# Substitutions in a minibinder against ribonuclease D

The target was ribonuclease D from Verrucomicrobiota.

Target sequence: MSSPVLVRTSDDLAALLGRSDGSDICAIDTEADSLHRYRESLCLVQFSCSGENVLIDPLEIENLAPLGSFLEGRTVWMHGADYDMTMLRRTFGVLPPAVYDTQIGARLLGVRRFGLADLVELYFGVVLSKSSQKADWGKRPLSPKMMEYALNDVHFLLPMGEKISAELQSKGRYEWFLESCEAARIKVLERDETRGDPWRIQGSGRLDRCGLNFLKALWEWRDAEARHGIVRPSWW

Starting binder sequence: SLEEPYKKLAKMLFDKEQRKKLFQLRELMEDGGNPEEAIEAIEELIEMVEFSKDESEEFKEKVKKILREMIKFLQ

In silico complex, binder last:
């Protein structure tokens, strides 16, 4: 029996996660309802694992907690991961133990156009239609067109992560990538969502020093080195 | 205040990746965070806009002008 592309029930979610249990790696993308004035709510999860690409509807699923438990034991690929990690943390209270960001990886390789569609074209020769403005991801039912766009946002992440990882290793930059991804993950975990006026930077710092300042400086140097490798004088 | 330039950008930007970066900038402002981190996020957004294939040069310059003014405000 073929599994649904759109998972809308707790039973279908359990079946999906059961089929995916043999893999330590998956990919995630998210959409949020931006119509709310104060805080975005998770409206869609795009999920890729073991060759399956599936949409998970958190608005319809009675018990979403198994997804959080599943992710907590795994490495998860994302693109532009700060947004998705924020959504996952708000929803589940936890993050995966490792989050790998294809955008960070591409930047460490010196790629200038590091948007998802541009990377998919670079690595696979596929031109994706970009979703324009106006998508209301809280709207139900999802149109076939919206489902196609959403699935394209996750379909290429695992195979792209493989290619990026291989290139980073060949350039001796894979440890840079791991460190930068972990720094981004820690920043999301340490973010105080109840603090402050949203339009003022507050210096009420009980923010204790951590390794993030060192990793930030190292990222900036590594990012600049990756970019300057193209324009670096040849007298080396 | 950075609220007005943020709201203006939120109306102008439609690209998913650019909007995700703008979201990150908002979160950094709410966190009472380091202005250096906010500036870094803005600089990344400038780069995303600069190399976008889907917008006119006039649009890109308008967006980058707002972003550069936000950096100036943070310095």
């Amino acid at each position: 029996m073929s599994s649904p592309v759109l998972v809308r029930t707790s039973d279908d979610l359990a079946a999906l996660l059961g089929r995916s249990d043999g893999s330590d790696i998956c990919a995630i993308d998210t959409e949020a309802d931006s119509l709310h004035r104060y805080r975005e709510s998770l409206c869609l999860v795009q999920f890729s694992c073991s060759g399956e690409n599936v949409l998970i509807d958190p608005l319809e699923i009675e018990n979403l907690a198994p997804l959080g438990s599943f992710l907590e034991g795994r490495t998860v690929w994302m693109h532009g991961a700060d947004y998705d990690m924020t959504m996952l943390r708000r929803t589940f209270g936890v993050l995966p133990p490792a989050v790998y960001d294809t955008q960070i990886g591409a930047r460490l390789l010196g790629v200038r156009r590091f948007g998802l569609a541009d990377l998919v074209e670079l690595y696979f020769g596929v031109v994706l239609s970009k979703s324009s403005q106006k998508a209301d991801w809280g709207k139900r039912p999802l149109s076939p067109k919206m489902m196609e766009y959403a699935l394209n946002d996750v379909h290429f992440l695992l195979p792209m992560g493989e290619k990026i990882s291989a290139e980073l290793q060949s350039k001796g930059r894979y440890e840079w990538f791991l460190e930068s991804c972990e720094a981004a993950r820690i920043k999301v975990l340490e973010r105080d969502e109840t603090r402050g006026d949203p339009w003022r930077i507050q210096g009420s710092g009980r923010l204790d020093r951590c390794g993030l300042n060192f990793l930030k400086a190292l990222w900036e140097w590594r990012d600049a080195e990756a970019r300057h490798g193209i324009v670096r004088p040849s007298w080396w | 205040s950075l609220e007005e330039p943020y709201k203006k950008l939120a109306k102008m930007l439609f690209d998913k990746e650019q909007r995700k970066k703008l979201f990150q900038l908002r979160e950094l402002m709410e966190d009472g965070g380091n202005p250096e981190e906010a500036i870094e996020a803005i600089e990344e957004l400038i780069e995303m806009v600069e190399f976008s294939k889907d917008e006119s040069e006039e649009f890109k310059e308008k967006v980058k002008k707002i972003l550069r003014e936000m950096i100036k405000f943070l310095q």

All structures and binding effects described here were predicted by computation, not measured in a laboratory.

## Step 1: Gln24Met/Glu27His

Predicted affinity increased with Gln24Met/Glu27His, and this variant became the running best. In binder helix 2, Gln24 had rested against target Asp82; the more hydrophobic Met24 also reached Tyr83 and Thr86. Glu27 had formed a salt bridge with target Arg90 and touched Arg191, whereas His27 hydrogen-bonded to target Glu40 and Arg90 and lay against Tyr83. Better coverage of Tyr83 may have helped, but the pose shifted and neither substitution was tested alone.

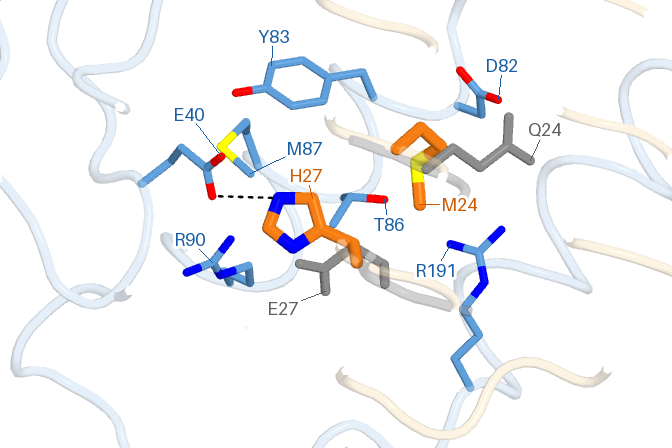
Gln24Met/Glu27His near target Glu40, Asp82, Tyr83, Thr86 and Arg90, with old side chains in gray, new ones in orange and target residues in blue. These views use one predicted model apiece and draw its polar contacts as dashes; the text goes by what most predictions agree on, which may be fewer bonds.

## Step 2: Glu17Asp/Lys53Arg

Glu17Asp/Lys53Arg outperformed the running best in silico and replaced it. The shorter Asp17, in helix 2, kept the hydrogen bonds to target His79 and the Leu116 backbone while giving up packing against Leu116. In a binder loop, Arg53 retained the lysine's salt bridge to target Glu121 and added one to Asp118. Its broad guanidinium group plausibly suited these neighboring acids, although Asp17 may also have contributed.

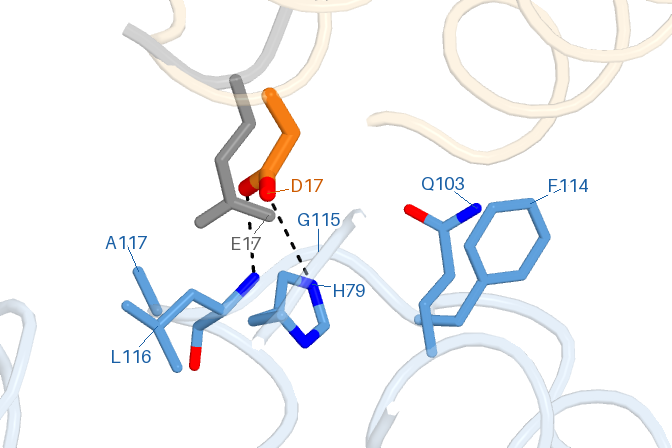
Glu17Asp beside target His79, Gly115 and Leu116.

## Step 3: Asp31Trp/Glu36Asp

Asp31Trp/Glu36Asp was strongly disfavored by the calculation and was discarded. The variant could not be placed reliably on the target. Asp31, in helix 2, had formed salt bridges with target Arg39 and Arg90, while Glu36 in helix 3 had no stable contact. A bulky, neutral indole at this charged site was the likelier cause.

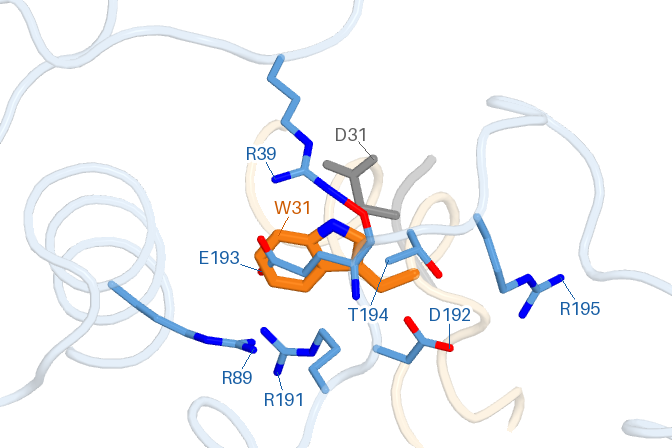
Asp31Trp laid onto the earlier pose, near target Arg39, Arg191 and Glu193.

## Step 4: Asp54Ile/Leu74Ser

With Asp54Ile/Leu74Ser, predicted affinity was much lower, so the running best stood. Loop residue Asp54 had paired with target Lys130, a salt bridge that isoleucine could not form. In helix 4, Leu74 had made a backbone hydrogen bond to target Arg206, which Ser74 only grazed. The pose shifted, and new hydrophobic contacts with target Phe214, Leu218 and Trp219 evidently did not compensate.

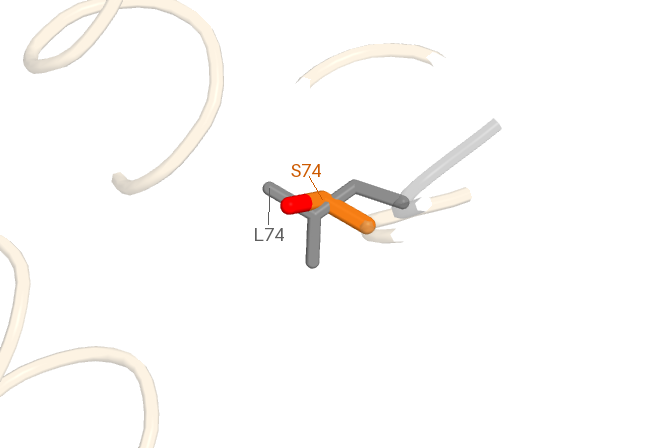
Leu74Ser, with the old binder laid onto the new pose and no target residue near enough to draw.

## Step 5: Lys21Thr/Glu40Arg

Predicted affinity decreased sharply with Lys21Thr/Glu40Arg, which was not kept. Binder Lys21 in helix 2 had paired with target Asp82, and binder Glu40 in helix 3 with target Lys187. Neither replacement held a stable contact, and in the shifted pose binder Met24 left target Tyr83. Removing one complementary charge and reversing the other probably explained the decline, in unknown proportions.

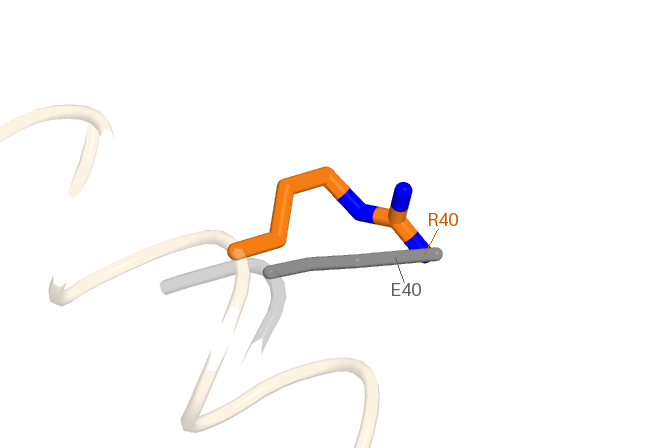
Glu40Arg, with the old binder laid onto the new pose and no target residue within drawing range.

## Step 6: Phe14Trp/Glu40Asp

Phe14Trp/Glu40Asp left predicted affinity essentially unchanged and was not adopted. Loop residue Phe14 had leaned on target Lys134, whereas the larger Trp14 only brushed Gln133 and Lys134. Binder Asp40 exchanged target Lys187 for Lys216 as its salt-bridge partner, close to the like-charged Glu220. Retaining an acid may have sufficed where more than one lysine was within reach.

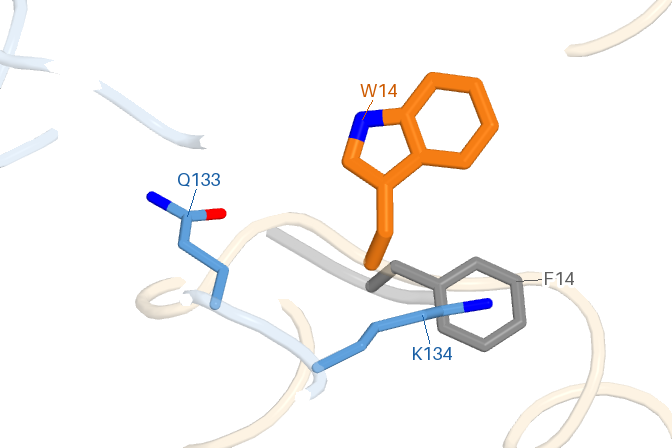
Phe14Trp beside target Gln133 and Lys134.

## Step 7: Asp31Pro/Gly32Leu/Phe51Leu

Asp31Pro/Gly32Leu/Phe51Leu underperformed the running best by a wide margin in silico and was dropped. No dependable binding arrangement emerged. Proline removed the charge that had engaged target Arg39 and Arg90, and may have distorted the end of helix 2. The adjoining loop residue Gly32 had no stable target contact but may have supplied backbone flexibility. Phe51 in helix 3 had lain against target Arg112, so any of these substitutions could have contributed.

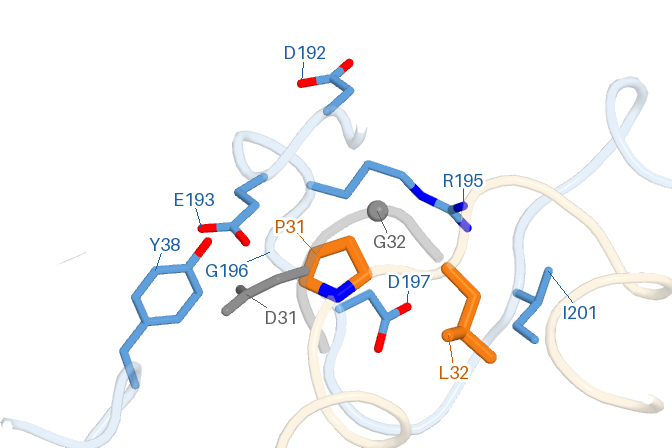
Asp31Pro/Gly32Leu laid onto the earlier pose, near target Tyr38, Asp192, Glu193 and Arg195.

## Step 8: Asp17Glu/Leu28Asp/Glu30Asp

The calculation heavily disfavored Asp17Glu/Leu28Asp/Glu30Asp, all in helix 2, and the running best was retained. Glu17 kept its hydrogen bonds and regained packing against target Leu116. Asp28 replaced the leucine's packing against target Arg191 with a salt bridge, and Asp30 lost a marginal contact with Arg195. These local changes did not readily explain the result. Aspartate's poor helix propensity may have mattered, as the pose shifted and binder Lys20 lost its hydrogen bond to the target His79 backbone.

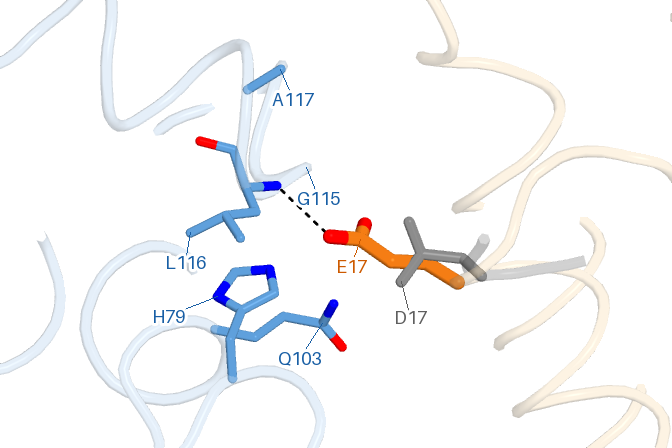
Asp17Glu beside target His79, Gly115 and Leu116.

## Step 9: Glu40Trp/Arg53Trp

Predicted affinity was far lower for Glu40Trp/Arg53Trp, and the variant was set aside. Its position on the target was uncertain. Binder Glu40 had paired with target Lys187, and Arg53 with target Asp118 and Glu121. Tryptophan could reproduce neither pairing, suggesting that aromatic bulk was a poor replacement for charge at one or both sites.

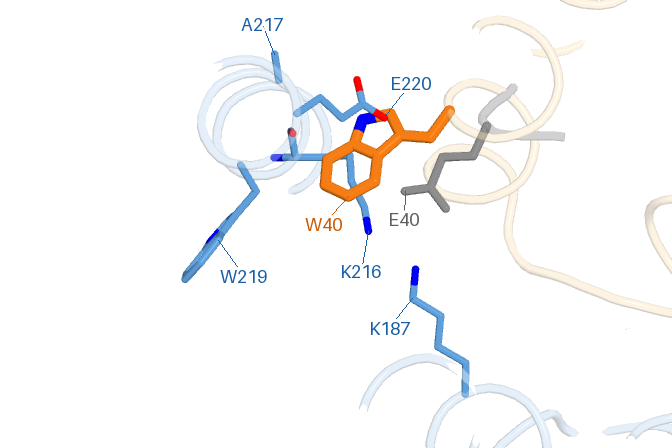
Glu40Trp laid onto the earlier pose, near target Lys187, Lys216, Trp219 and Glu220.

## Step 10: Arg19Lys/Glu44Asp

Arg19Lys/Glu44Asp produced a large decrease in predicted affinity and was not carried forward. Residue 19, in helix 2, merely moved its faint contact from target Gln133 to Lys134. In helix 3, Asp44 kept the salt bridge to target Arg107 but lost the glutamate's packing against it and the hydrogen bond to Gln103. The pose shifted, although the contacts alone did not account for so large an effect.

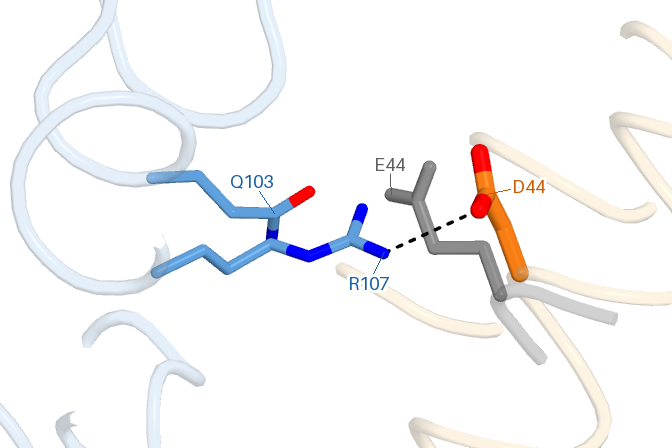
Glu44Asp beside target Gln103 and Arg107.

## Step 11: Glu3Arg/Phe14Ala/Phe23Tyr

Glu3Arg/Phe14Ala/Phe23Tyr performed on a par with the running best in silico and did not replace it. Residue 3, in helix 1, had no stable contact with either charge. Tyr23 in helix 2 rested against target Tyr83 as the phenylalanine had, despite a shift in pose. Ala14 only skimmed target Gln133 and Lys134, implying that the Phe14 ring had contributed little.

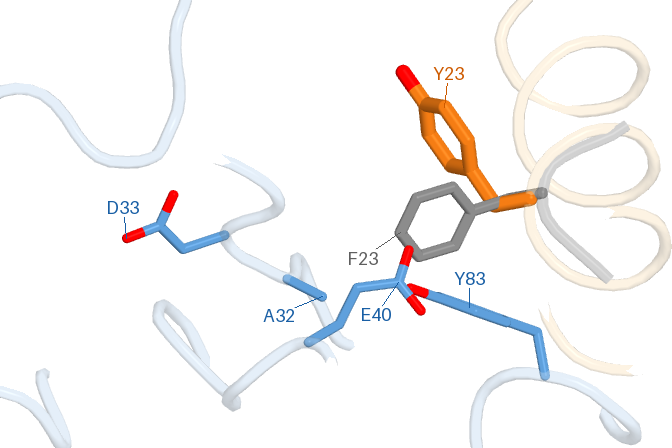
Phe23Tyr near target Asp33, Glu40 and Tyr83.

## Step 12: Leu2Gly/Asp31Glu

Leu2Gly/Asp31Glu fell far short of the running best in predicted affinity and was discarded. The complex could not be modelled with confidence. Leu2 had only grazed target Trp199, though glycine may have loosened helix 1. Glu31 preserved the charge that had paired with target Arg39 and Arg90, but its extra length may have fitted poorly beside the like-charged target Glu193.

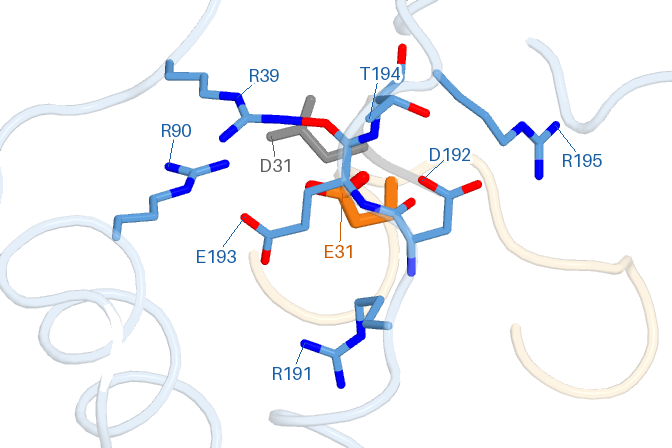
Asp31Glu laid onto the earlier pose, near target Arg39, Arg90 and Glu193.

## Step 13: Tyr6Trp/Lys20Gly/Glu36Ala

Predicted affinity decreased steeply with Tyr6Trp/Lys20Gly/Glu36Ala, leaving the running best in place. No reliable pose was found. Binder Tyr6, in helix 1, and Glu36 had lacked stable contacts. Lys20, by contrast, had formed salt bridges with target Asp29 and Asp84, hydrogen-bonded to the His79 backbone and lain along Tyr83. Losing this side chain from an acidic pocket was the most plausible cause, though it was not isolated.

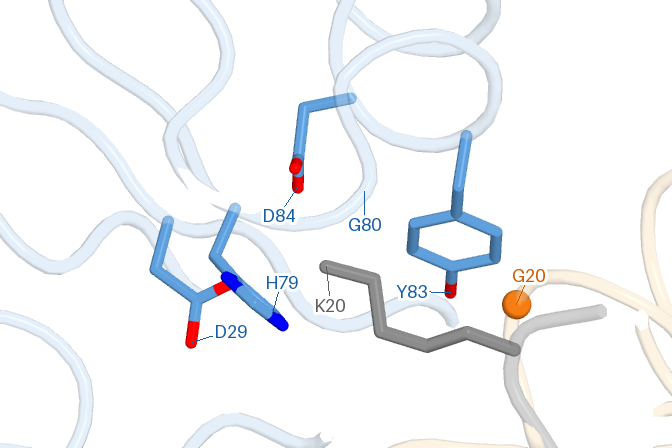
Lys20Gly laid onto the earlier pose, near target Asp29, His79, Tyr83 and Asp84.

## Step 14: Phe23Met/Leu28Ala

Phe23Met/Leu28Ala was neither favored nor disfavored by the calculation and was not adopted. The flexible Met23 kept contact with target Tyr83 and extended to Ser34 and Leu35, while Ala28 withdrew from Arg191. Gains and losses may have balanced. Binder Asp31 also lost its salt bridges to target Arg39 and Arg90, so those bridges alone probably did not explain the earlier results at position 31.

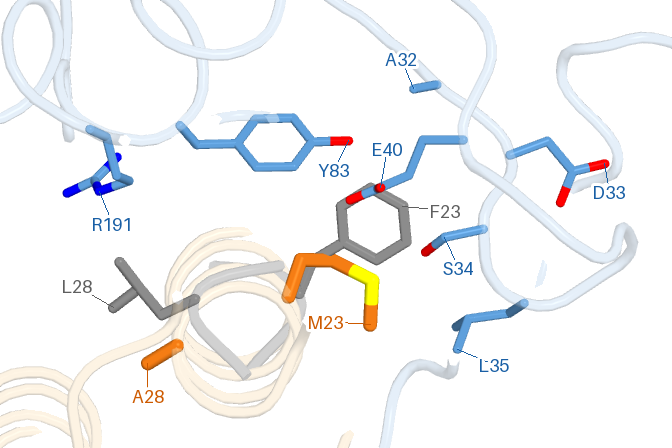
Phe23Met/Leu28Ala near target Ser34, Leu35, Tyr83 and Arg191.

## Step 15: Phe14Glu/Phe23Gly/Glu44Thr

Predicted affinity was higher with Phe14Glu/Phe23Gly/Glu44Thr, which became the running best. Glu14 replaced packing against target Lys134 with a salt bridge, which neither tryptophan nor alanine could offer. Gly23 kept only slight contact with target Tyr83, suggesting that a ring there was dispensable. Thr44 gave up the salt bridge to target Arg107 and the hydrogen bond to Gln103, but hydrogen-bonded to Arg107 and met Phe114, consistent with its mixed polar and nonpolar character. The individual contributions were not resolved.

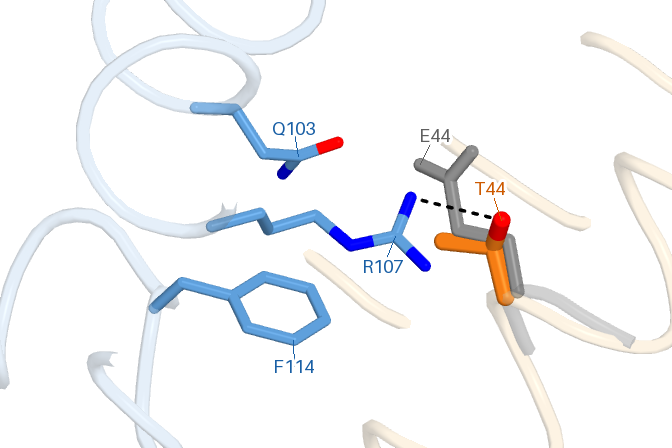
Glu44Thr beside target Gln103, Arg107 and Phe114.

## Final design

The best design combined steps 1, 2 and 15 as Phe14Glu/Glu17Asp/Phe23Gly/Gln24Met/Glu27His/Glu44Thr/Lys53Arg. Its predicted affinity was much higher than that of the starting binder, and its interface was modelled with confidence.

Final binder sequence: SLEEPYKKLAKMLEDKDQRKKLGMLRHLMEDGGNPEEAIEAIETLIEMVEFSRDESEEFKEKVKKILREMIKFLQ

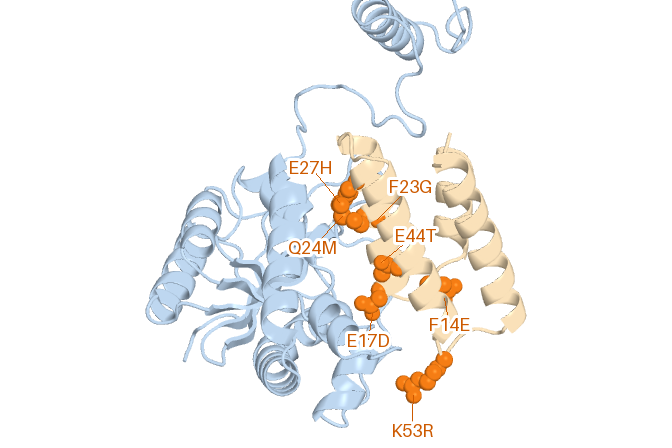
The final complex, with the target in pale blue, the binder in pale orange and side chains differing from the start as orange spheres.

## What the predictions favored

The predictions favored a binder whose helix 2 matched the target's charges. Binder Lys16 faced target Asp29, Glu31 and Asp153, Lys20 faced Asp29 and Asp84, and Lys21 faced Asp82. Binder Asp17 accepted hydrogen bonds at target His79 and Leu116, while hydrophobic Met24 and the polar ring of His27 covered target Tyr83.

Around this core, the calculation favored acids at binder positions 14, 31 and 40, near target Lys134, Arg39 and Arg90, and Lys187, respectively, and arginine at 53 for target Asp118 and Glu121. In helix 3, binder Thr44, Glu47, Met48 and Phe51 supplied polar contacts to target Arg107 and packing against Phe114 and Arg112. Binder position 23 tolerated widely varied side chains.

Disfavored variants included those that replaced Asp31, even with glutamate, removed the charge at binder positions 20, 21, 53 or 54, placed arginine or tryptophan at 40, or introduced aspartate at 28, 30 or 44. Because every step combined substitutions, these position-level preferences remained inferences.